# Nanobody edits at a loop-rich site on NADH pyrophosphatase

An arginine on a loop of NADH pyrophosphatase lay against two acidic side chains of the starting nanobody. Further along the site, a phenylalanine, a proline and a methionine from the target's C-terminal tail met a group of the binder's aromatic residues. All structures and outcomes here came from computational prediction, and none was measured in an experiment.

Target sequence: MKFCSECGAGLSKKIPPGDNLPRFVCETCQAIHYQNPKIVAGCIPEWEDKILLCRRAIEPRTGHWTFPAGFMEIGESTEQAAIRETFEEAHADVEITSLYAVLSLPRISQVHMVFRGSMLRPEFKAGTESLEVQLFALKDIPWDDLAFPVIHEALERYVADVARGTFSMHLGSVFPRMKS

Starting nanobody: DVQLVESGGGLVQAGGSLRLSCAASGFTFIDYVMYWGRQAPGKGREWVSGIGPNGGATAYASSVKGRFTISRDNAKNTLYLQMNNLKPEDTALYYCAKDREGPGDDYTEDPDFYWGQGTQVTVSS

This is the structural model for those sequences.
């Protein structure tokens, strides 16, 4: 955030009176600009004992696998966003069956809401943001080619829950991997 | 400018506890996710724990979950790792880290890190 949306002047980051956190403040019009986390909503689409994954056509991580997900739009519910993203990315129709995980990504100020979705039919094809779309048996999940740590975290929990025979709702935080 | 200085390491018997500290300077500490990592002899660096800027969001490697607690004191620009029920396999050089890039700019799976010099933890059986 570089410029005030009220008057077009530059912003500075400071703790305004009566606050305890740094905010972007316009030096010209005194407007305080709050930044909030973004909501990403998606789902793990299920057909029988398989899940639907999309291979990304866009940056970042082009060519890597994910379940359908994207930013929630103004005016939608989280379930509507998950259904819309599933259709946009995979041309698959889902009915949301449960909220599966809420995963916080504090480094990039995102909250990921991951649903389970039952596919209404085994029909799918790549949308413009996908290179390909495929149903995977759980044993065939491409772990080394998953796009993001949040996807890896959600699918690890999913596979463990299937093995246990019961699904729990999961809360957690996800951080990037360290490398030297 | 950026400095991360770890302390609190030492020799401890299995089952014991240590508290590591990391004094941070040269950047706006409250803006950054902070991390602990470790490197055992003959092994690569591994992630141990991370903590969000306000201290509320935390995560741990499976090998330390339930035994280690990450925390931060933003008034003192200090990161902590409380290590309980230590095991010989916890023997390593422990260091804190921050992203080289600013918070909230771009998502990346493999960010570059700025690392401290580390503090040695040795757990004897």
């Amino acid at each position: 955030m570089k410029f005030c949306s009220e008057c077009g002047a530059g912003l500075s980051k400071k703790i305004p009176p009566g606050d305890n956190l740094p905010r972007f403040v316009c030096e010209t019009c005194q407007a305080i600009h709050y930044q909030n986390p973004k909501i990403v909503a998606g789902c793990i689409p299920e057909w029988e004992d398989k899940i639907l994954l999309c291979r990304r056509a866009i940056e970042p991580r082009t060519g890597h696998w994910t379940f359908p997900a994207g930013f929630m739009e103004i005016g939608e519910s989280t379930e509507q966003a998950a259904i819309r993203e599933t259709f946009e990315e995979a041309h698959a129709d889902v009915e949301i069956t449960s909220l599966y995980a809420v995963l916080s990504l504090p480094r990039i100020s995102q909250v990921h809401m991951v649903f389970r979705g039952s596919m209404l039919r085994p029909e799918f094809k790549a949308g413009t943001e996908s290179l390909e779309v495929q149903l995977f048996a759980l044993k065939d999940i491409p772990w080394d080619d998953l796009a993001f740590p949040v996807i890896h975290e959600a699918l690890e929990r999913y596979v463990a829950d299937v093995a246990r025979g019961t699904f729990s709702m999961h809360l957690g935080s996800v951080f990037p991997r360290m490398k030297s | 400018d950026v400095q991360l200085v770890e302390s609190g390491g030492g020799l401890v018997q299995a089952g014991g506890s240590l508290r590591l500290s990391c004094a941070a300077s040269g950047f706006t500490f409250i803006d950054y996710v902070m991390y602990w990592g470790r490197q055992a002899p003959g092994k690569g660096r591994e992630w141990v724990s991370g903590i969000g800027p306000n201290g509320g969001a935390t995560a741990y490697a499976s090998s330390v979950k339930g035994r280690f607690t990450i925390s931060r004191d933003n008034a003192k620009n200090t990161l902590y790792l409380q290590m309980n029920n230590l095991k010989p396999e916890d023997t390593a050089l422990y260091y804190c880290a921050k992203d080289r890039e600013g918070p909230g700019d771009d998502y990346t799976e493999d960010p570059d890190f700025y690392w401290g010099q580390g503090t040695q933890v040795t757990v004897s059986s």

Residues were numbered sequentially along each chain, not by an antibody scheme. Each candidate was built from and compared with the working design, the best-ranked sequence up to that point.

## I30T + G50V

The pair I30T + G50V was expected to hurt binding and was set aside. Binder I30 in CDR1 had no consistent target contact, while G50 in CDR2 grazed target F175. The edited nanobody could not be placed reliably on the target. Valine may have crowded the space beside F175, but the two edits were not tested separately.

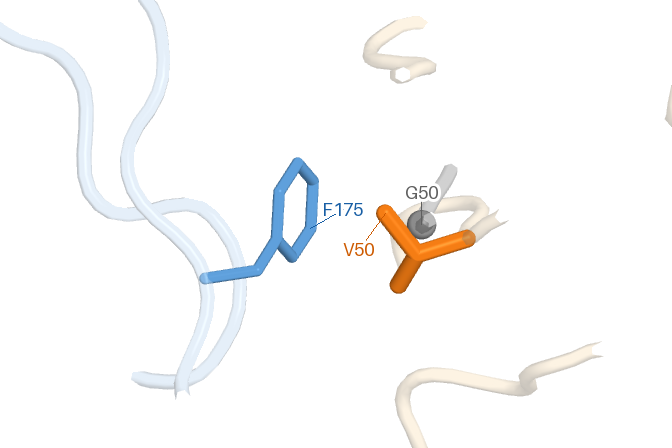
G50V beside target F175, with the old residue in gray, the new one in orange and the target in blue. The close-ups each come from a single predicted structure, whose polar contacts are dashed; the text counts only contacts that most of the models share.

## T58M + A59T

Together, T58M + A59T in CDR2 were expected to hurt badly. Binder A59 had rested against target F175, and T58 had brushed S173 and F175. No dependable complex emerged afterwards. A branched threonine might fit poorly where a methyl group met the ring, although the methionine could also have been responsible.

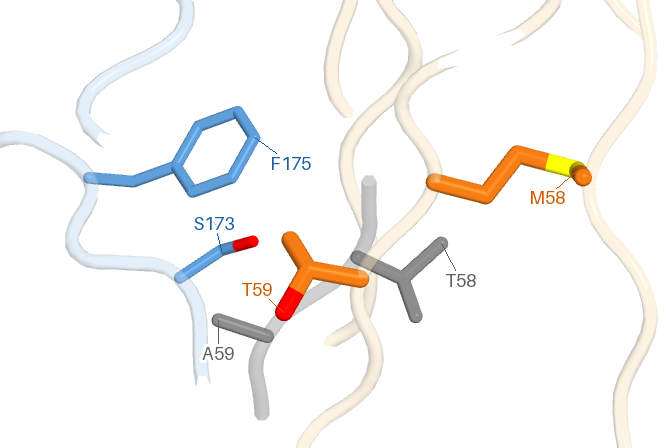
T58M + A59T with target S173 and F175.

## D99M

D99M, in CDR3, was expected to hurt severely. The binder's aspartate had lain against target R107 and formed a salt bridge with it, whereas the methionine candidate had no clear binding position. Methionine cannot pair with a positive charge, so the loss of that bridge was the likely cause.

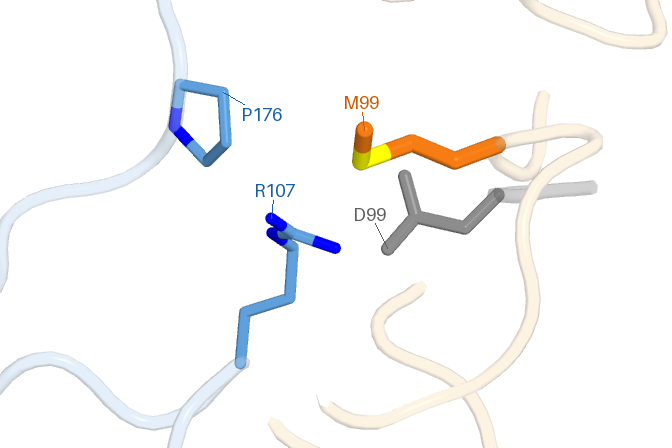
D99M with target R107 and P176.

## D110T

Another CDR3 edit, D110T, was expected to hurt. Binder D110 had sat against target K179, and the placement became uncertain with threonine. Although D110 made no salt bridge in this structure, its negative charge may have suited the basic surroundings.

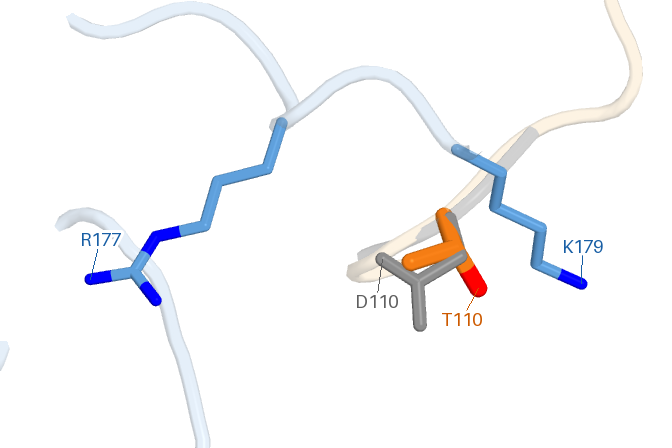
D110T with target R177 and K179.

## Y35F

Removing a hydroxyl from CDR1 through Y35F was expected to hurt. Binder Y35 had contacted target F175, P176 and M178. Phenylalanine preserved the ring, yet gave no trustworthy complex. The hydroxyl therefore seemed to matter, though the contacts did not show why.

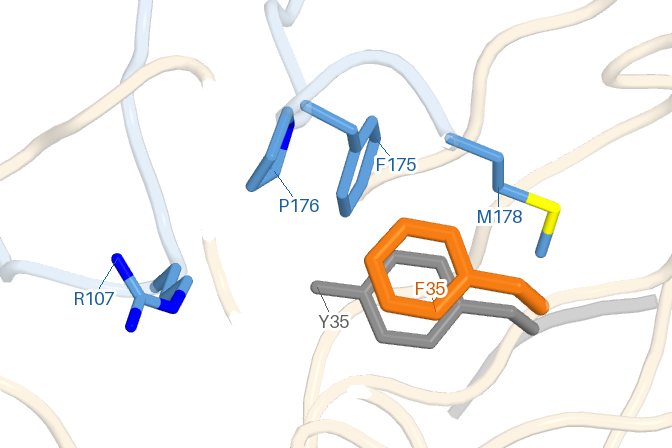
Y35F among target R107, F175, P176 and M178.

## I51D

I51D in CDR2 was expected to hurt a great deal, leaving the starting sequence as the working design. Binder I51 had only skimmed target F175, and the candidate's position was unresolved. This residue usually points into a nanobody's core, so a charge there may have disturbed the support for CDR2.

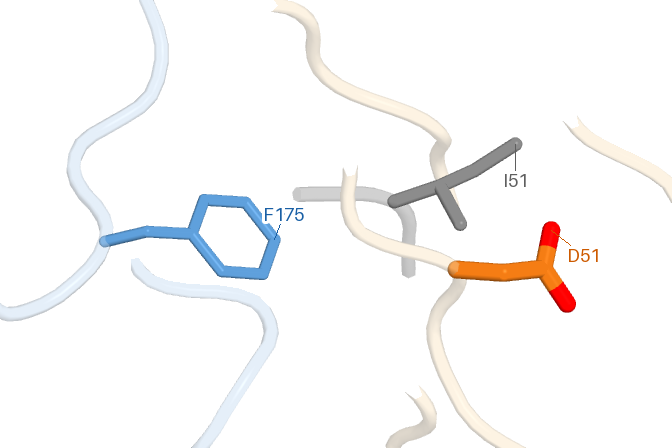
I51D near target F175.

## D105F + Y107N

The CDR3 pair D105F + Y107N was expected to help, and both edits entered the working design. Binder D105 had lacked a regular partner, but F105 settled against target Q35, N36 and S109. Binder Y107 had leaned on target I108, whereas N107 made no lasting contact. Binder P103 and P111 also gained contacts with target R107.

The new ring plausibly covered surface that a short, charged side chain had left unused. This candidate alone could not divide the credit between the edits.

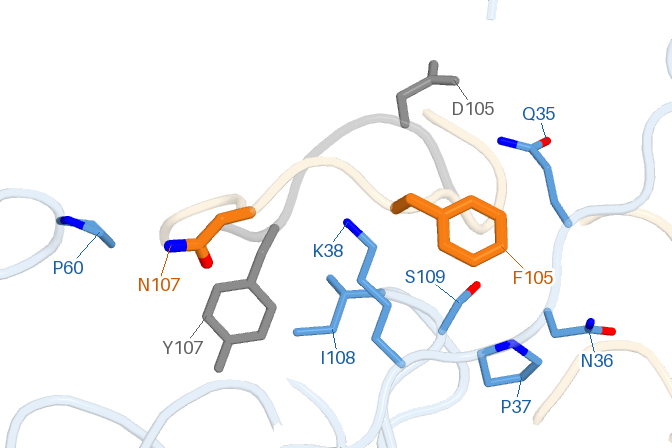
D105F + Y107N with target residues including Q35, N36, I108 and S109, the old binder laid onto the new pose.

## A57L + T108D

Combining A57L in CDR2 with T108D in CDR3 was expected to hurt heavily. Binder A57 had lightly touched target P106, S173 and F175, as T108 had touched target R107 and I108. The candidate found no convincing fit. Either leucine's bulk or the added charge might have been to blame.

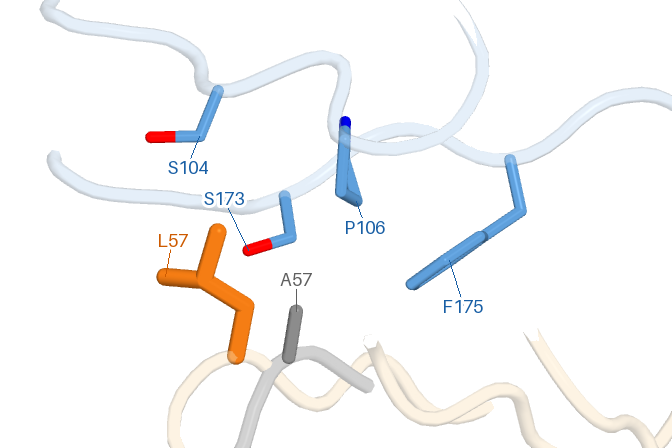
A57L with target S104, P106, S173 and F175.

## I51F + A97I

I51F + A97I, two enlargements, were expected to hurt sharply. Binder I51 had been in marginal contact with target F175, and A97, at the base of CDR3, with target M178. No reliable complex was obtained. Both side chains may have been too large for their places within the nanobody, but their separate effects remained unknown.

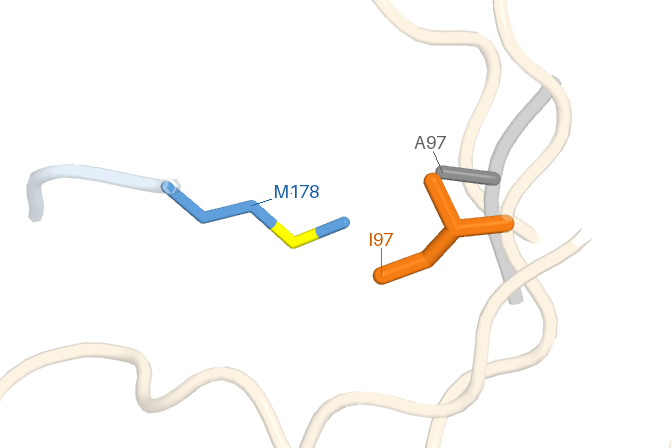
A97I near target M178.

## A57V

On its own, A57V was expected to hurt greatly. The light contacts of binder A57 with target P106, S173 and F175 gave way to an uncertain placement. Taken with the earlier leucine candidate, this suggested that there was little room for more than a methyl group.

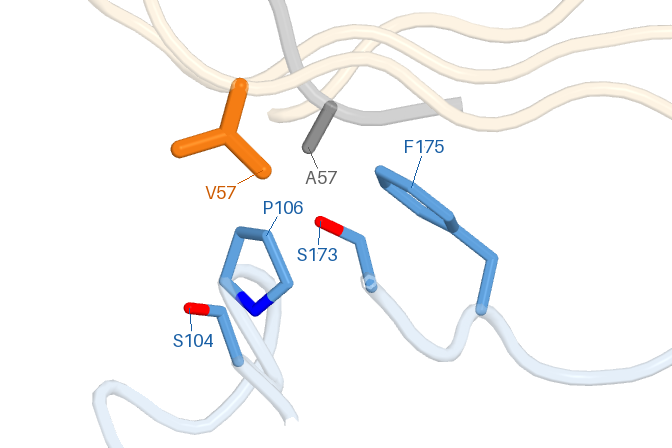
A57V with target S104, P106, S173 and F175.

## F105D

Restoring aspartate with F105D was expected to hurt, so phenylalanine stayed. The ring's contacts with target Q35, N36 and S109 shrank to a faint touch on I108. Binder P103 also lost its contact with target R107, and binder G104 lost its backbone hydrogen bond to that residue. Because binder N107 was retained, this candidate isolated the value of F105, which appeared to steady the neighbouring loop as well as add contacts.

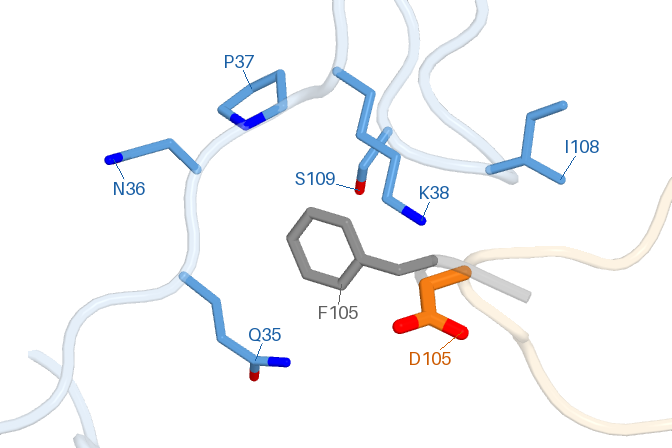
F105D with target Q35, N36, P37, K38, I108 and S109.

## D110W + P111D

The adjacent CDR3 edits D110W + P111D were expected to hurt by a wide margin. In the working design, binder D110 formed a salt bridge with target R61, and P111 lay against target R107 and P176. The candidate could not be positioned with confidence. It removed both a charge partner and a rigid contacting ring, and either loss could have mattered.

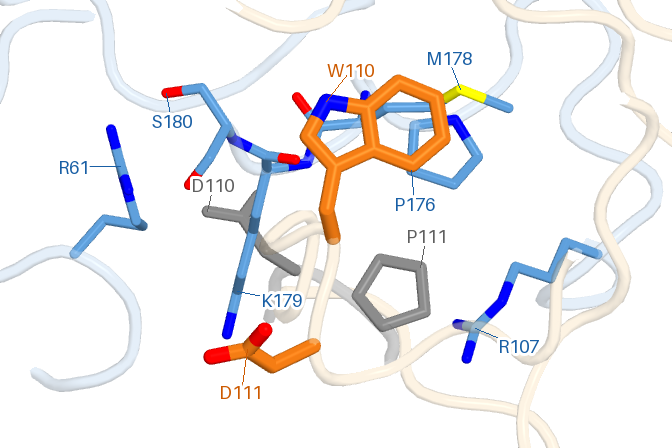
D110W + P111D laid onto the earlier design's pose, with target residues including R61, R107 and P176.

## F105Y + E109V

F105Y + E109V in CDR3 were expected to hurt and were not kept. Binder Y105 rested on target R107 instead of Q35, N36 and S109, while binder P103 lost its contact with that arginine. V109 scarcely reached target P60, which E109 had lain against. The added hydroxyl may have redirected the ring, or valine may have been too short.

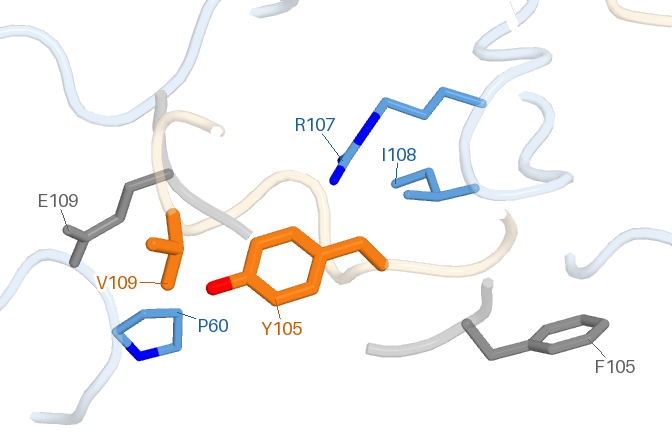
F105Y + E109V with target P60, R107 and I108, the old binder laid onto the new pose.

## G102P

G102P in CDR3 was expected to help and was carried forward. Binder G102 had grazed target R107, and proline made no persistent contact, although framework R45 gained one with target S180. The local contacts did not explain the gain. Proline restricts the backbone and may have favored a loop shape suited to the site.

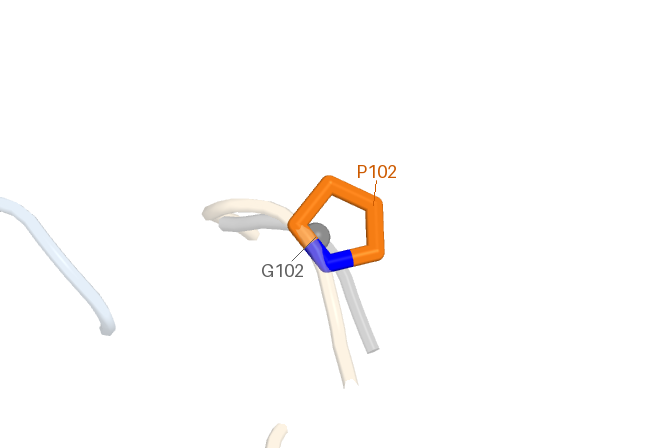
G102P, with no target residue close enough to be drawn.

## E109L

The CDR3 edit E109L was expected to help, and it joined the working design. Binder E109 had by then been lying against target F148, whereas leucine met target P60. The contact between binder R45 and target S180 disappeared. A nonpolar side chain probably suited the proline ring, and leucine offered more reach than the valine tried earlier.

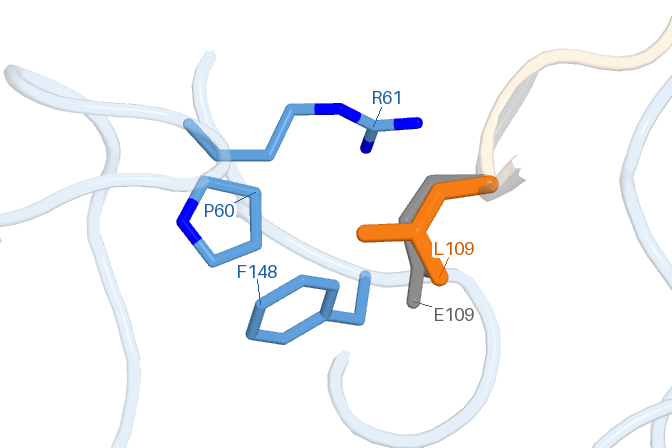
E109L with target P60, R61 and F148.

## F105S

Shrinking the side chain with F105S was expected to hurt, and the edit was dropped. Binder F105 had covered target Q35, N36, K38 and S109, while serine only brushed I108 and S109. Binder G104 also lost its hydrogen bonds to target S109. As with aspartate, removing the ring seemed to loosen the adjacent backbone.

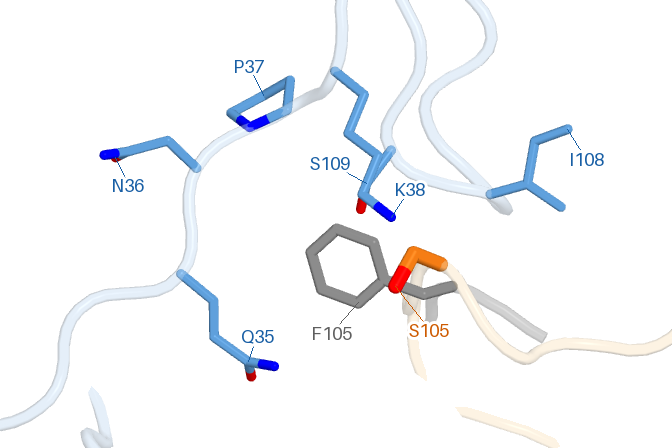
F105S with target Q35, N36, P37, K38, I108 and S109.

## D105F + Y107N + G102P + E109L

The best design overall carried D105F + Y107N + G102P + E109L. It ranked far above the start, and its interface was predicted with confidence.

Final nanobody: DVQLVESGGGLVQAGGSLRLSCAASGFTFIDYVMYWGRQAPGKGREWVSGIGPNGGATAYASSVKGRFTISRDNAKNTLYLQMNNLKPEDTALYYCAKDREPPGFDNTLDPDFYWGQGTQVTVSS

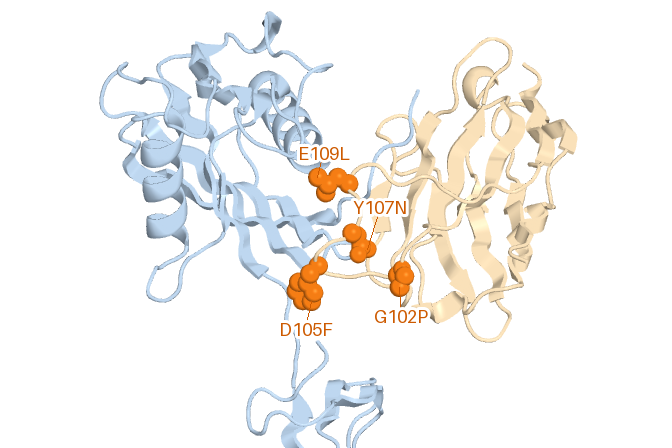
The whole final complex, with the target in pale blue, the binder in pale orange and side chains that differ from the start as orange spheres.

## What the target wanted from a binder

The predictions favored a CDR3 that surrounded target R107. Acidic binder residues D99 and E101 supplied salt bridges, P103 and P111 lay against the arginine, and G104, N107 and T108 made hydrogen bonds with it in the final complex. The preferred loop also had phenylalanine at 105 against target Q35, N36, K38 and S109, leucine at 109 against target P60, and aspartate at 110 opposite target R61. Proline at 102 probably contributed through loop shape.

At the target's tail, the favored surface was aromatic and nonpolar. Binder V33, Y35 and A59 met target F175, while binder Y35, W47, F113 and W115 gathered around target M178.

The predictions argued against removing the binder's acids at 99 or 110, dropping the Y35 hydroxyl, putting aspartate at 51, enlarging A57, or replacing F105 with a small polar residue. Larger side chains at binder positions 50, 58, 59 and 97 also appeared in lower-ranked candidates, but only in paired edits, so the case for keeping those small was less certain.